# Substitutions in a nanobody against Oligoflexus acylphosphatase

Target, acylphosphatase from Oligoflexus: MGKVAKRYYFKGRVQGVGFRYHTHSIAAAFPVQGFVQNLPDGRVEMHAEGEEEVLAALVEAIQDRFTGYIHSYEVQDVTALQLKGFEIRR

Starting nanobody, numbered sequentially along the chain: QVQLQESGGGLVQPGGSLRLSCAASGTILSYGTVGWYRQAPGKERELVASIIGKKLPKYAESVEGRFTISRDNVKNTLYLQMNSLKPEDTAMYYCRDNLSDSWGQGTQVTVSS

Modelled complex:
Amino acid sequence: MGKVAKRYYFKGRVQGVGFRYHTHSIAAAFPVQGFVQNLPDGRVEMHAEGEEEVLAALVEAIQDRFTGYIHSYEVQDVTALQLKGFEIRR
Amino acid sequence: QVQLQESGGGLVQPGGSLRLSCAASGTILSYGTVGWYRQAPGKERELVASIIGKKLPKYAESVEGRFTISRDNVKNTLYLQMNSLKPEDTAMYYCRDNLSDSWGQGTQVTVSS
């Protein structure tokens, strides 16, 4: 399977709870590249690049870690940014 | 910190089977990646099989269809079932927990013709 790039927007109690830190730790253990950052509207944005099924597994892992905190999320297909790792952005 | 200990290696004839086990001292978290690597003398260590996240298995092409990775979360143990073994599968096999960057000591698999 080829690599894809997706942008996720998490809604819920996702800021001020260590979401970016733990998402970074989880993603570092997956074969993905990207970043995670807080948005001014209270959402957390995650850009992830990798095989599609790996990205699905990454989101599942994040949801499992943050059970009860994520109310919903949106996902968009986007253009790859050729990132080298997975970062926390501010 | 997770400590890992491999077992189950040995000497086997071509076409034979072995089951490797990797016991963990702590809980292997379901949102990490765990896997098996191998290293033959004079070669680089290579990924053999992994479970990405909760249940997504991945295999090197050279072992796909012959090897099966699995995990028992109650026993906190990772397994590698190796069937139809070939001489080129001869190597030291290591388990790894990517989230903690932990490795085991390795267990030798020797497939002699």

All structures and binding effects described here are computational predictions, not experimental findings.

## p.Tyr31Glu

With p.Tyr31Glu in CDR1, predicted association with the target seems to hold. Binder Tyr31 rests against target Ile26, Ala61 and Arg65, whereas glutamate only grazes these and Phe30. Binder Thr33 gains a main-chain hydrogen bond with target Ala29. The aromatic ring appears dispensable, but the starting design remains the parent.

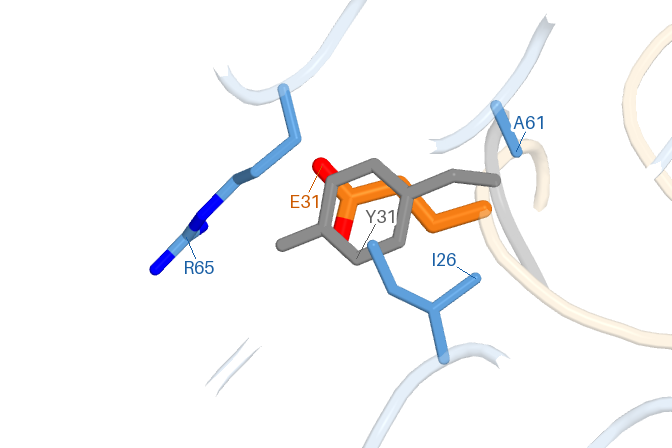
Close-up of p.Tyr31Glu with target Ile26, Ala61 and Arg65 (old side chain gray, new side chain orange, target residues blue). Here and below, any dashes link polar atoms that lie close in one sampled model; the text counts only contacts that most of the models share.

## p.Ser30Phe, p.Tyr31Gln and p.Thr33His

The complex bearing these CDR1 substitutions is predicted to be looser than the parent's. The candidate cannot be placed reliably on the target. In the parent, Ser30 makes no lasting contact, while Thr33 hydrogen-bonds to the backbone of target Ala29. Histidine might disrupt that bond, but its effect is not isolated.

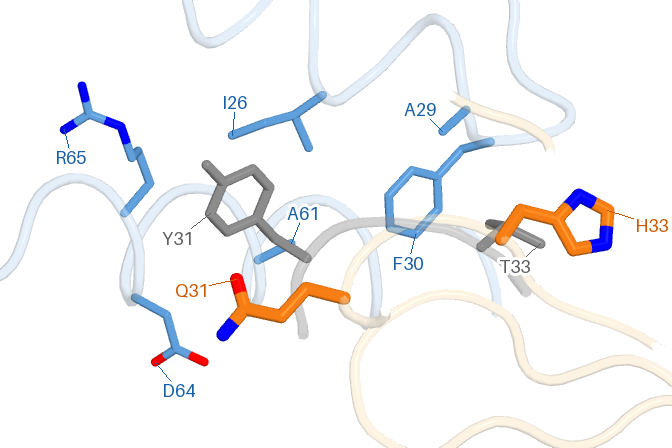
Close-up of p.Tyr31Gln and p.Thr33His with target Ile26, Ala29, Ala61 and Arg65.

## p.Gly32Val and p.Lys54Leu

This candidate is expected to bind less tightly than the parent, and its position is uncertain. Leucine cannot reproduce the salt bridge from CDR2 Lys54 to target Asp64. Valine adds bulk where CDR1 Gly32 skims target Ala29. Either could be responsible.

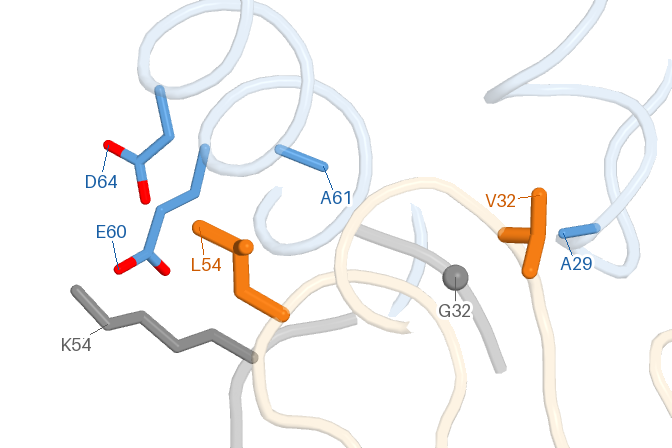
Close-up of p.Gly32Val and p.Lys54Leu with target Ala29, Glu60 and Asp64.

## p.Ser30Ala and p.Leu56Asn

This candidate's predicted binding underperforms the parent's, with no dependable binding geometry. CDR2 Leu56 normally lies against Glu53, Val54 and Ala57 on a target helix. Polar asparagine probably suits that patch poorly, although a contribution from p.Ser30Ala cannot be excluded.

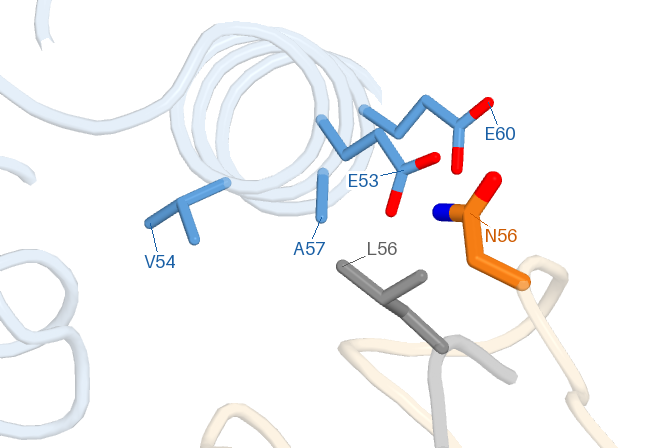
Close-up of p.Leu56Asn with target Glu53, Val54 and Ala57.

## p.Pro57Lys and p.Lys58Arg

With these CDR2 substitutions, predicted association seems to improve, and the candidate becomes the parent. Binder Arg58 keeps the lysine's salt bridges to target Glu51 and Glu53, and its broad guanidinium group may suit the paired carboxylates. Neither residue at 57 makes a lasting contact, and the two effects cannot be separated.

Elsewhere, binder Thr33 gains the main-chain bond with target Ala29, while Tyr31 loses contact with target Arg65 and Asn98 with target Ala29.

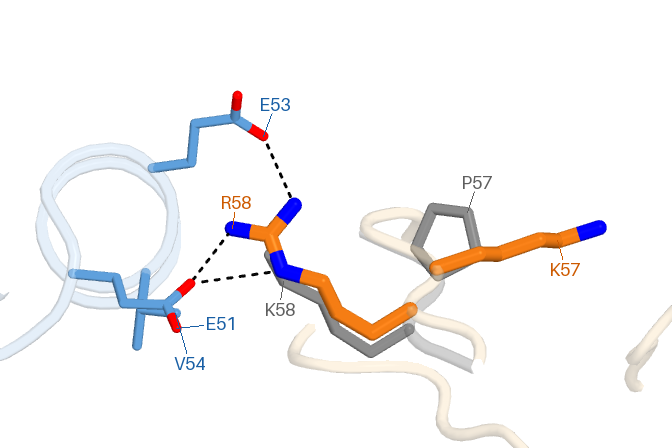
Close-up of p.Pro57Lys and p.Lys58Arg with target Glu51, Glu53 and Val54.

## p.Tyr31Ile, p.Lys55Arg and p.Leu99Tyr

The complex bearing these substitutions is predicted to be tighter than the parent's, and all three are carried forward. CDR2 Arg55 forms a salt bridge with target Glu60, where lysine had no stable partner. CDR3 Tyr99 extends leucine's contact with target Ala29 along the helix to Ser25 and Ile26, and binder Asn98 returns to Ala29.

Binder Ile31 gives up the tyrosine's contacts with target Ile26 and Ala61. The gains plausibly outweigh that loss, but no single substitution can be credited.

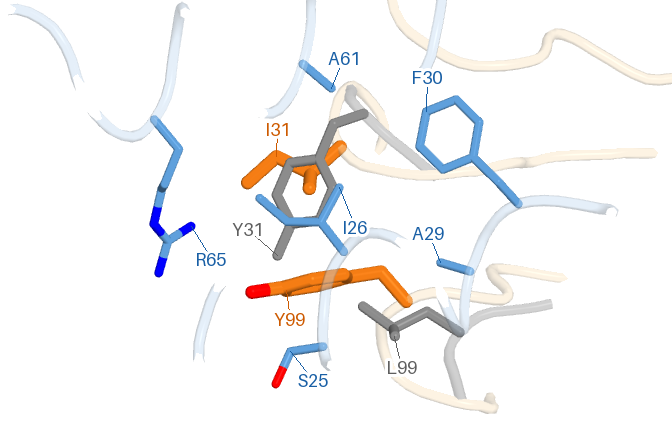
Close-up of p.Leu99Tyr and p.Tyr31Ile with target Ser25, Ile26, Ala29 and Ala61.

## p.Arg58Glu

The p.Arg58Glu candidate is expected to bind far less tightly than the parent. The salt bridges to target Glu51 and Glu53 disappear, and the new carboxylate sits near Glu51. Repulsion probably compounds the loss of attraction.

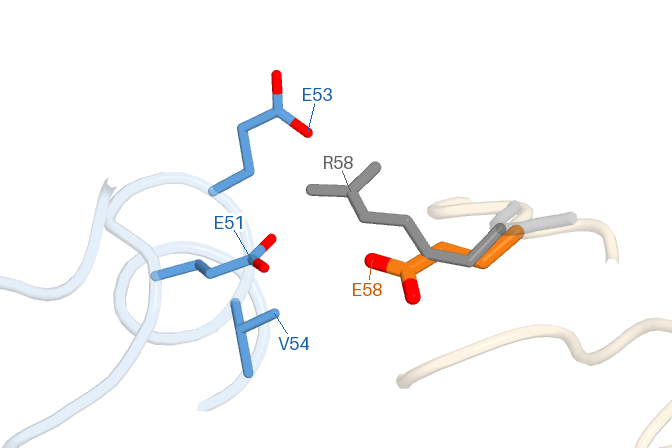
Close-up of p.Arg58Glu with target Glu51, Glu53 and Val54.

## p.Thr33Asn

Predicted binding of the p.Thr33Asn candidate falls far below the parent's, and its placement is unreliable. Binder Thr33 engages the backbone of target Ala29 through both its side chain and its main chain. Asparagine can also donate hydrogen bonds, so threonine's short, branched geometry probably matters beyond polarity alone.

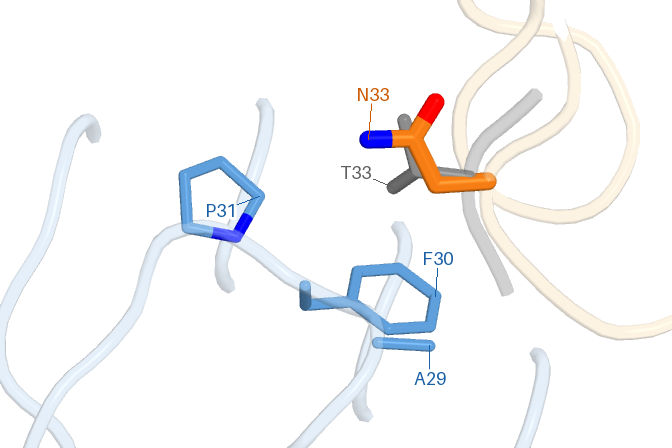
Close-up of p.Thr33Asn with target Ala29, Phe30 and Pro31.

## p.Gly53Pro, p.Arg58Lys and p.Tyr99Arg

With these substitutions, predicted association deteriorates sharply, and no clear arrangement emerges. Proline constrains CDR2 where Gly53 brushes target Phe30, and arginine replaces the Tyr99 ring that covers target Ser25, Ile26 and Ala29. These seem likelier causes than Lys58, which bridges the target glutamates in the starting design.

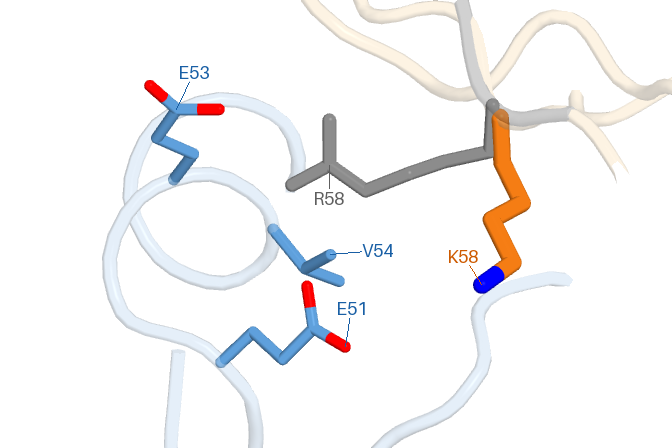
Close-up of p.Arg58Lys, overlaid on the parent's pose, with target Glu51, Glu53 and Val54.

## p.Ile31Trp and p.Ile52Val

The complex bearing this pair is predicted to be far looser than the parent's, with the binder's position unresolved. CDR2 Ile52 nestles against target Phe30, Pro31 and Val54, a hydrophobic patch that valine may underfill. Alternatively, bulky tryptophan may crowd the interface where binder Ile31 has no lasting contact.

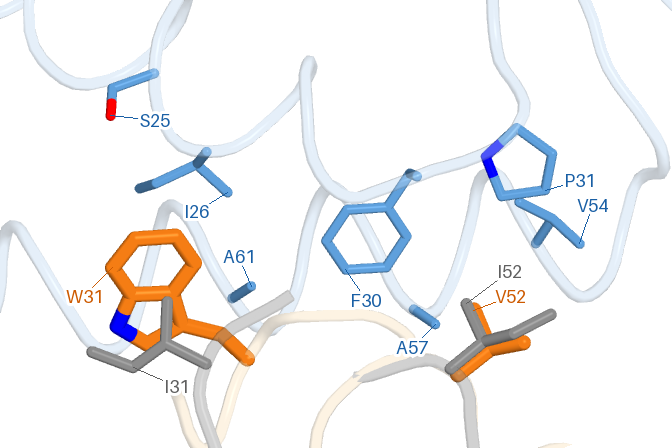
Close-up of p.Ile31Trp and p.Ile52Val with target Ile26, Phe30, Pro31 and Val54.

## p.Asn98Lys

The p.Asn98Lys candidate is expected to bind more tightly than the parent and replaces it. Like asparagine, this CDR3 lysine lies against target Ala29, while binder Lys54 gains a salt bridge with target Glu60. Added positive charge may complement the acidic site, but the local contact does not explain the gain.

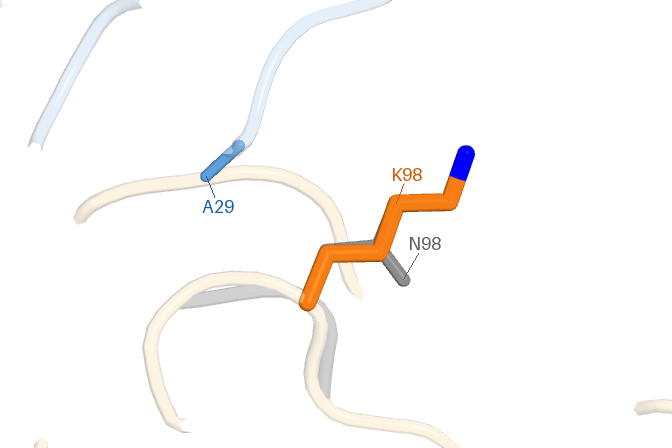
Close-up of p.Asn98Lys with target Ala29.

## p.Thr33Lys and p.Tyr99Trp

This candidate's predicted binding greatly underperforms the parent's, and it cannot be positioned with confidence. Lysine removes the Thr33 hydroxyl that bonds to target Ala29, while tryptophan enlarges the ring facing target Ser25 and Ile26. Given the p.Thr33Asn result, the change at 33 could suffice, leaving tryptophan's effect unknown.

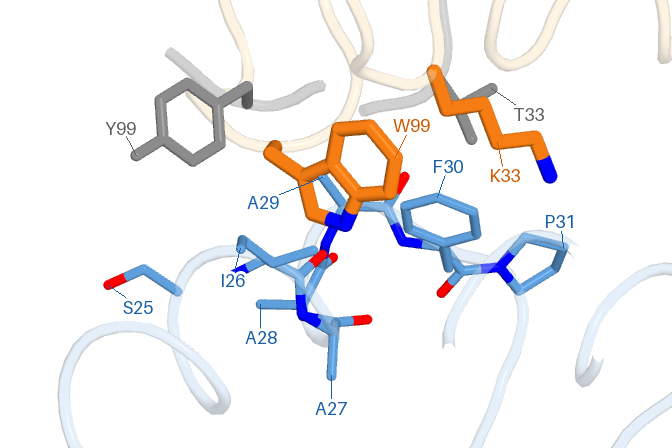
Close-up of p.Thr33Lys and p.Tyr99Trp, overlaid on the parent's pose, with target Ser25, Ile26 and Ala29.

## p.Arg58Met

With p.Arg58Met, predicted association deteriorates markedly. Methionine only brushes target Val54 and cannot form salt bridges with Glu51 and Glu53. Binder Lys54 also loses its bridge to target Glu60, and Tyr99 its contact with target Ser25. A long, neutral side chain apparently cannot stand in for the positive charge.

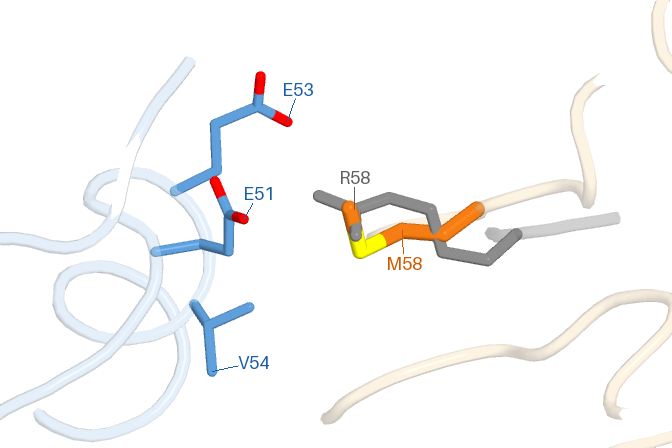
Close-up of p.Arg58Met with target Glu51, Glu53 and Val54.

## p.Ile52Val, p.Arg55Leu and p.Arg58Ile

The complex bearing these CDR2 substitutions is predicted to be much looser than the parent's, and its geometry is uncertain. The binder loses the arginines that pair with target Glu51, Glu53 and Glu60, and its hydrophobic residue at 52 shrinks. Losing Arg58 could alone account for the result.

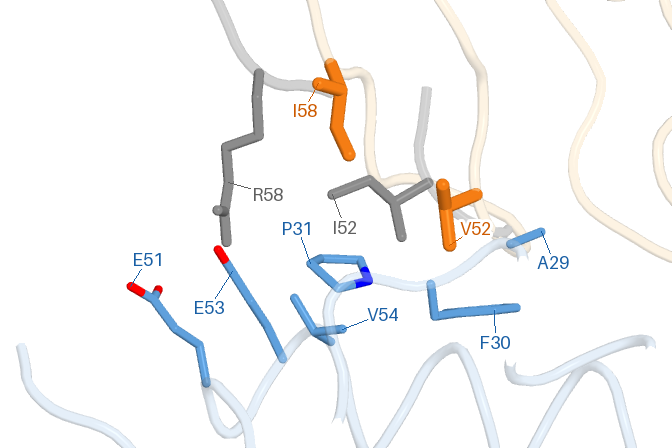
Close-up of p.Ile52Val and p.Arg58Ile with target Phe30, Pro31, Glu51, Glu53 and Val54.

## p.Ile52Gln

The p.Ile52Gln candidate is expected to bind far less tightly than the parent, and it finds no well-defined position. Target Phe30, Pro31 and Val54 offer isoleucine a nonpolar surface. Burying an amide there without hydrogen-bond partners is probably costly.

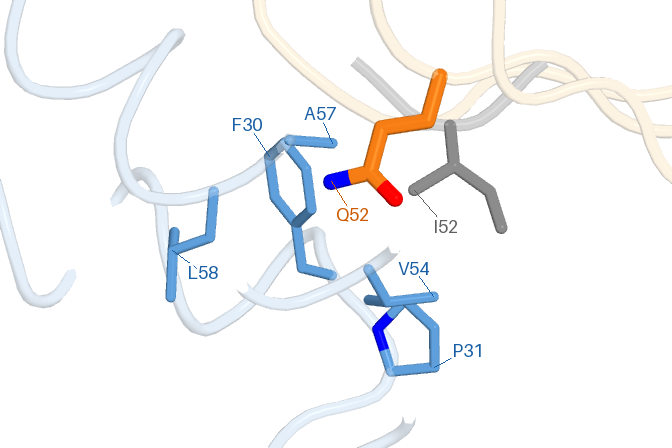
Close-up of p.Ile52Gln, overlaid on the parent's pose, with target Phe30, Pro31 and Val54.

## p.Arg58Asn and p.Lys98Leu

This candidate's predicted binding falls well short of the parent's, with no trustworthy placement. Short, neutral asparagine cannot form the salt bridges to target Glu51 and Glu53, and leucine removes another positive charge beside target Ala29. The result agrees with the other losses of charge at 58 but does not isolate position 98.

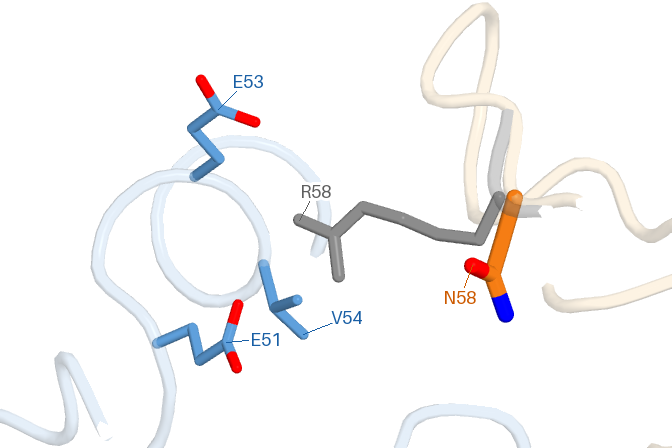
Close-up of p.Arg58Asn with target Glu51, Glu53 and Val54.

## p.Thr33Gly

With p.Thr33Gly, predicted association deteriorates severely, and the binder's location becomes uncertain. Glycine could in principle keep the main-chain bond to target Ala29, but it lacks the hydroxyl and adds flexibility. As both glycine and asparagine fare poorly, threonine's particular fit appears important.

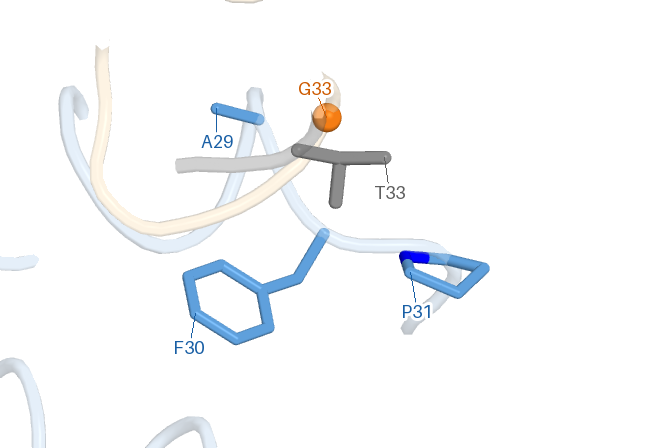
Close-up of p.Thr33Gly with target Ala29, Phe30 and Pro31.

## p.Lys98Tyr

The complex bearing p.Lys98Tyr is predicted to be far looser than the parent's. Tyrosine keeps the contact with target Ala29 and adds Phe30 and Pro31, while binder Tyr99 shifts from target Ser25 toward Ala28. However, binder Ile52 loses target Pro31, and Lys54 loses its bridge to target Glu60. The ring may compete with Ile52 and unsettle the interface, so added contacts need not help.

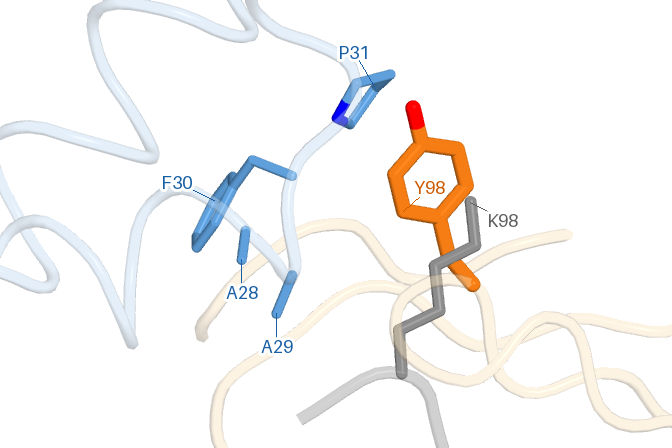
Close-up of p.Lys98Tyr with target Ala28, Ala29, Phe30 and Pro31.

## Final design and target preferences

The best design overall is the p.Asn98Lys candidate, which also carries p.Tyr31Ile, p.Lys55Arg, p.Pro57Lys, p.Lys58Arg and p.Leu99Tyr. It is predicted to bind far better than the starting nanobody, and its modelled interface is moderately confident.

Final sequence: QVQLQESGGGLVQPGGSLRLSCAASGTILSIGTVGWYRQAPGKERELVASIIGKRLKRYAESVEGRFTISRDNVKNTLYLQMNSLKPEDTAMYYCRDKYSDSWGQGTQVTVSS

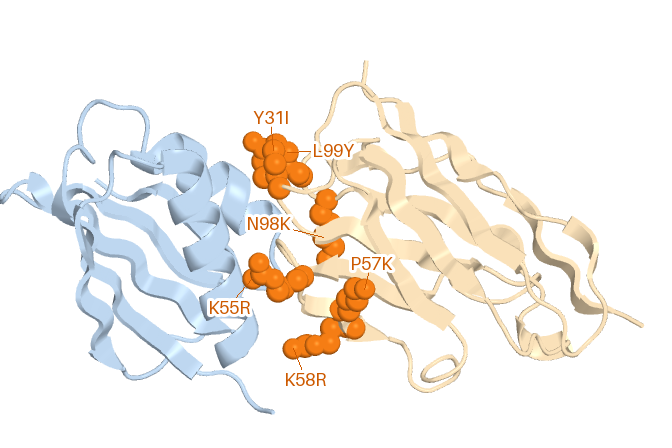
The whole final complex, with the target pale blue, the binder pale orange and side chains that differ from the start as orange spheres.

The predictions favor a positively charged CDR2 facing the target's acidic residues. The clearest case is binder position 58, where arginine pairs with target Glu51 and Glu53. Binder Lys54 pairs with target Glu60 and Asp64, and Arg55 with Glu60, although neither position is tested alone.

They also favor binder Ile52 against target Phe30, Pro31 and Val54, and Thr33 hydrogen-bonded to the backbone of target Ala29. In CDR3, lysine is preferred at 98, beside target Ala29. With less direct evidence, binder Leu56 suits target Glu53 and Val54, and Tyr99 suits target Ser25, Ile26 and Ala29. Binder position 31 appears to contribute little.

The predictions disfavor an acidic or neutral residue at binder position 58, a polar one at 52, replacement of Thr33, and a bulky ring such as tyrosine at 98.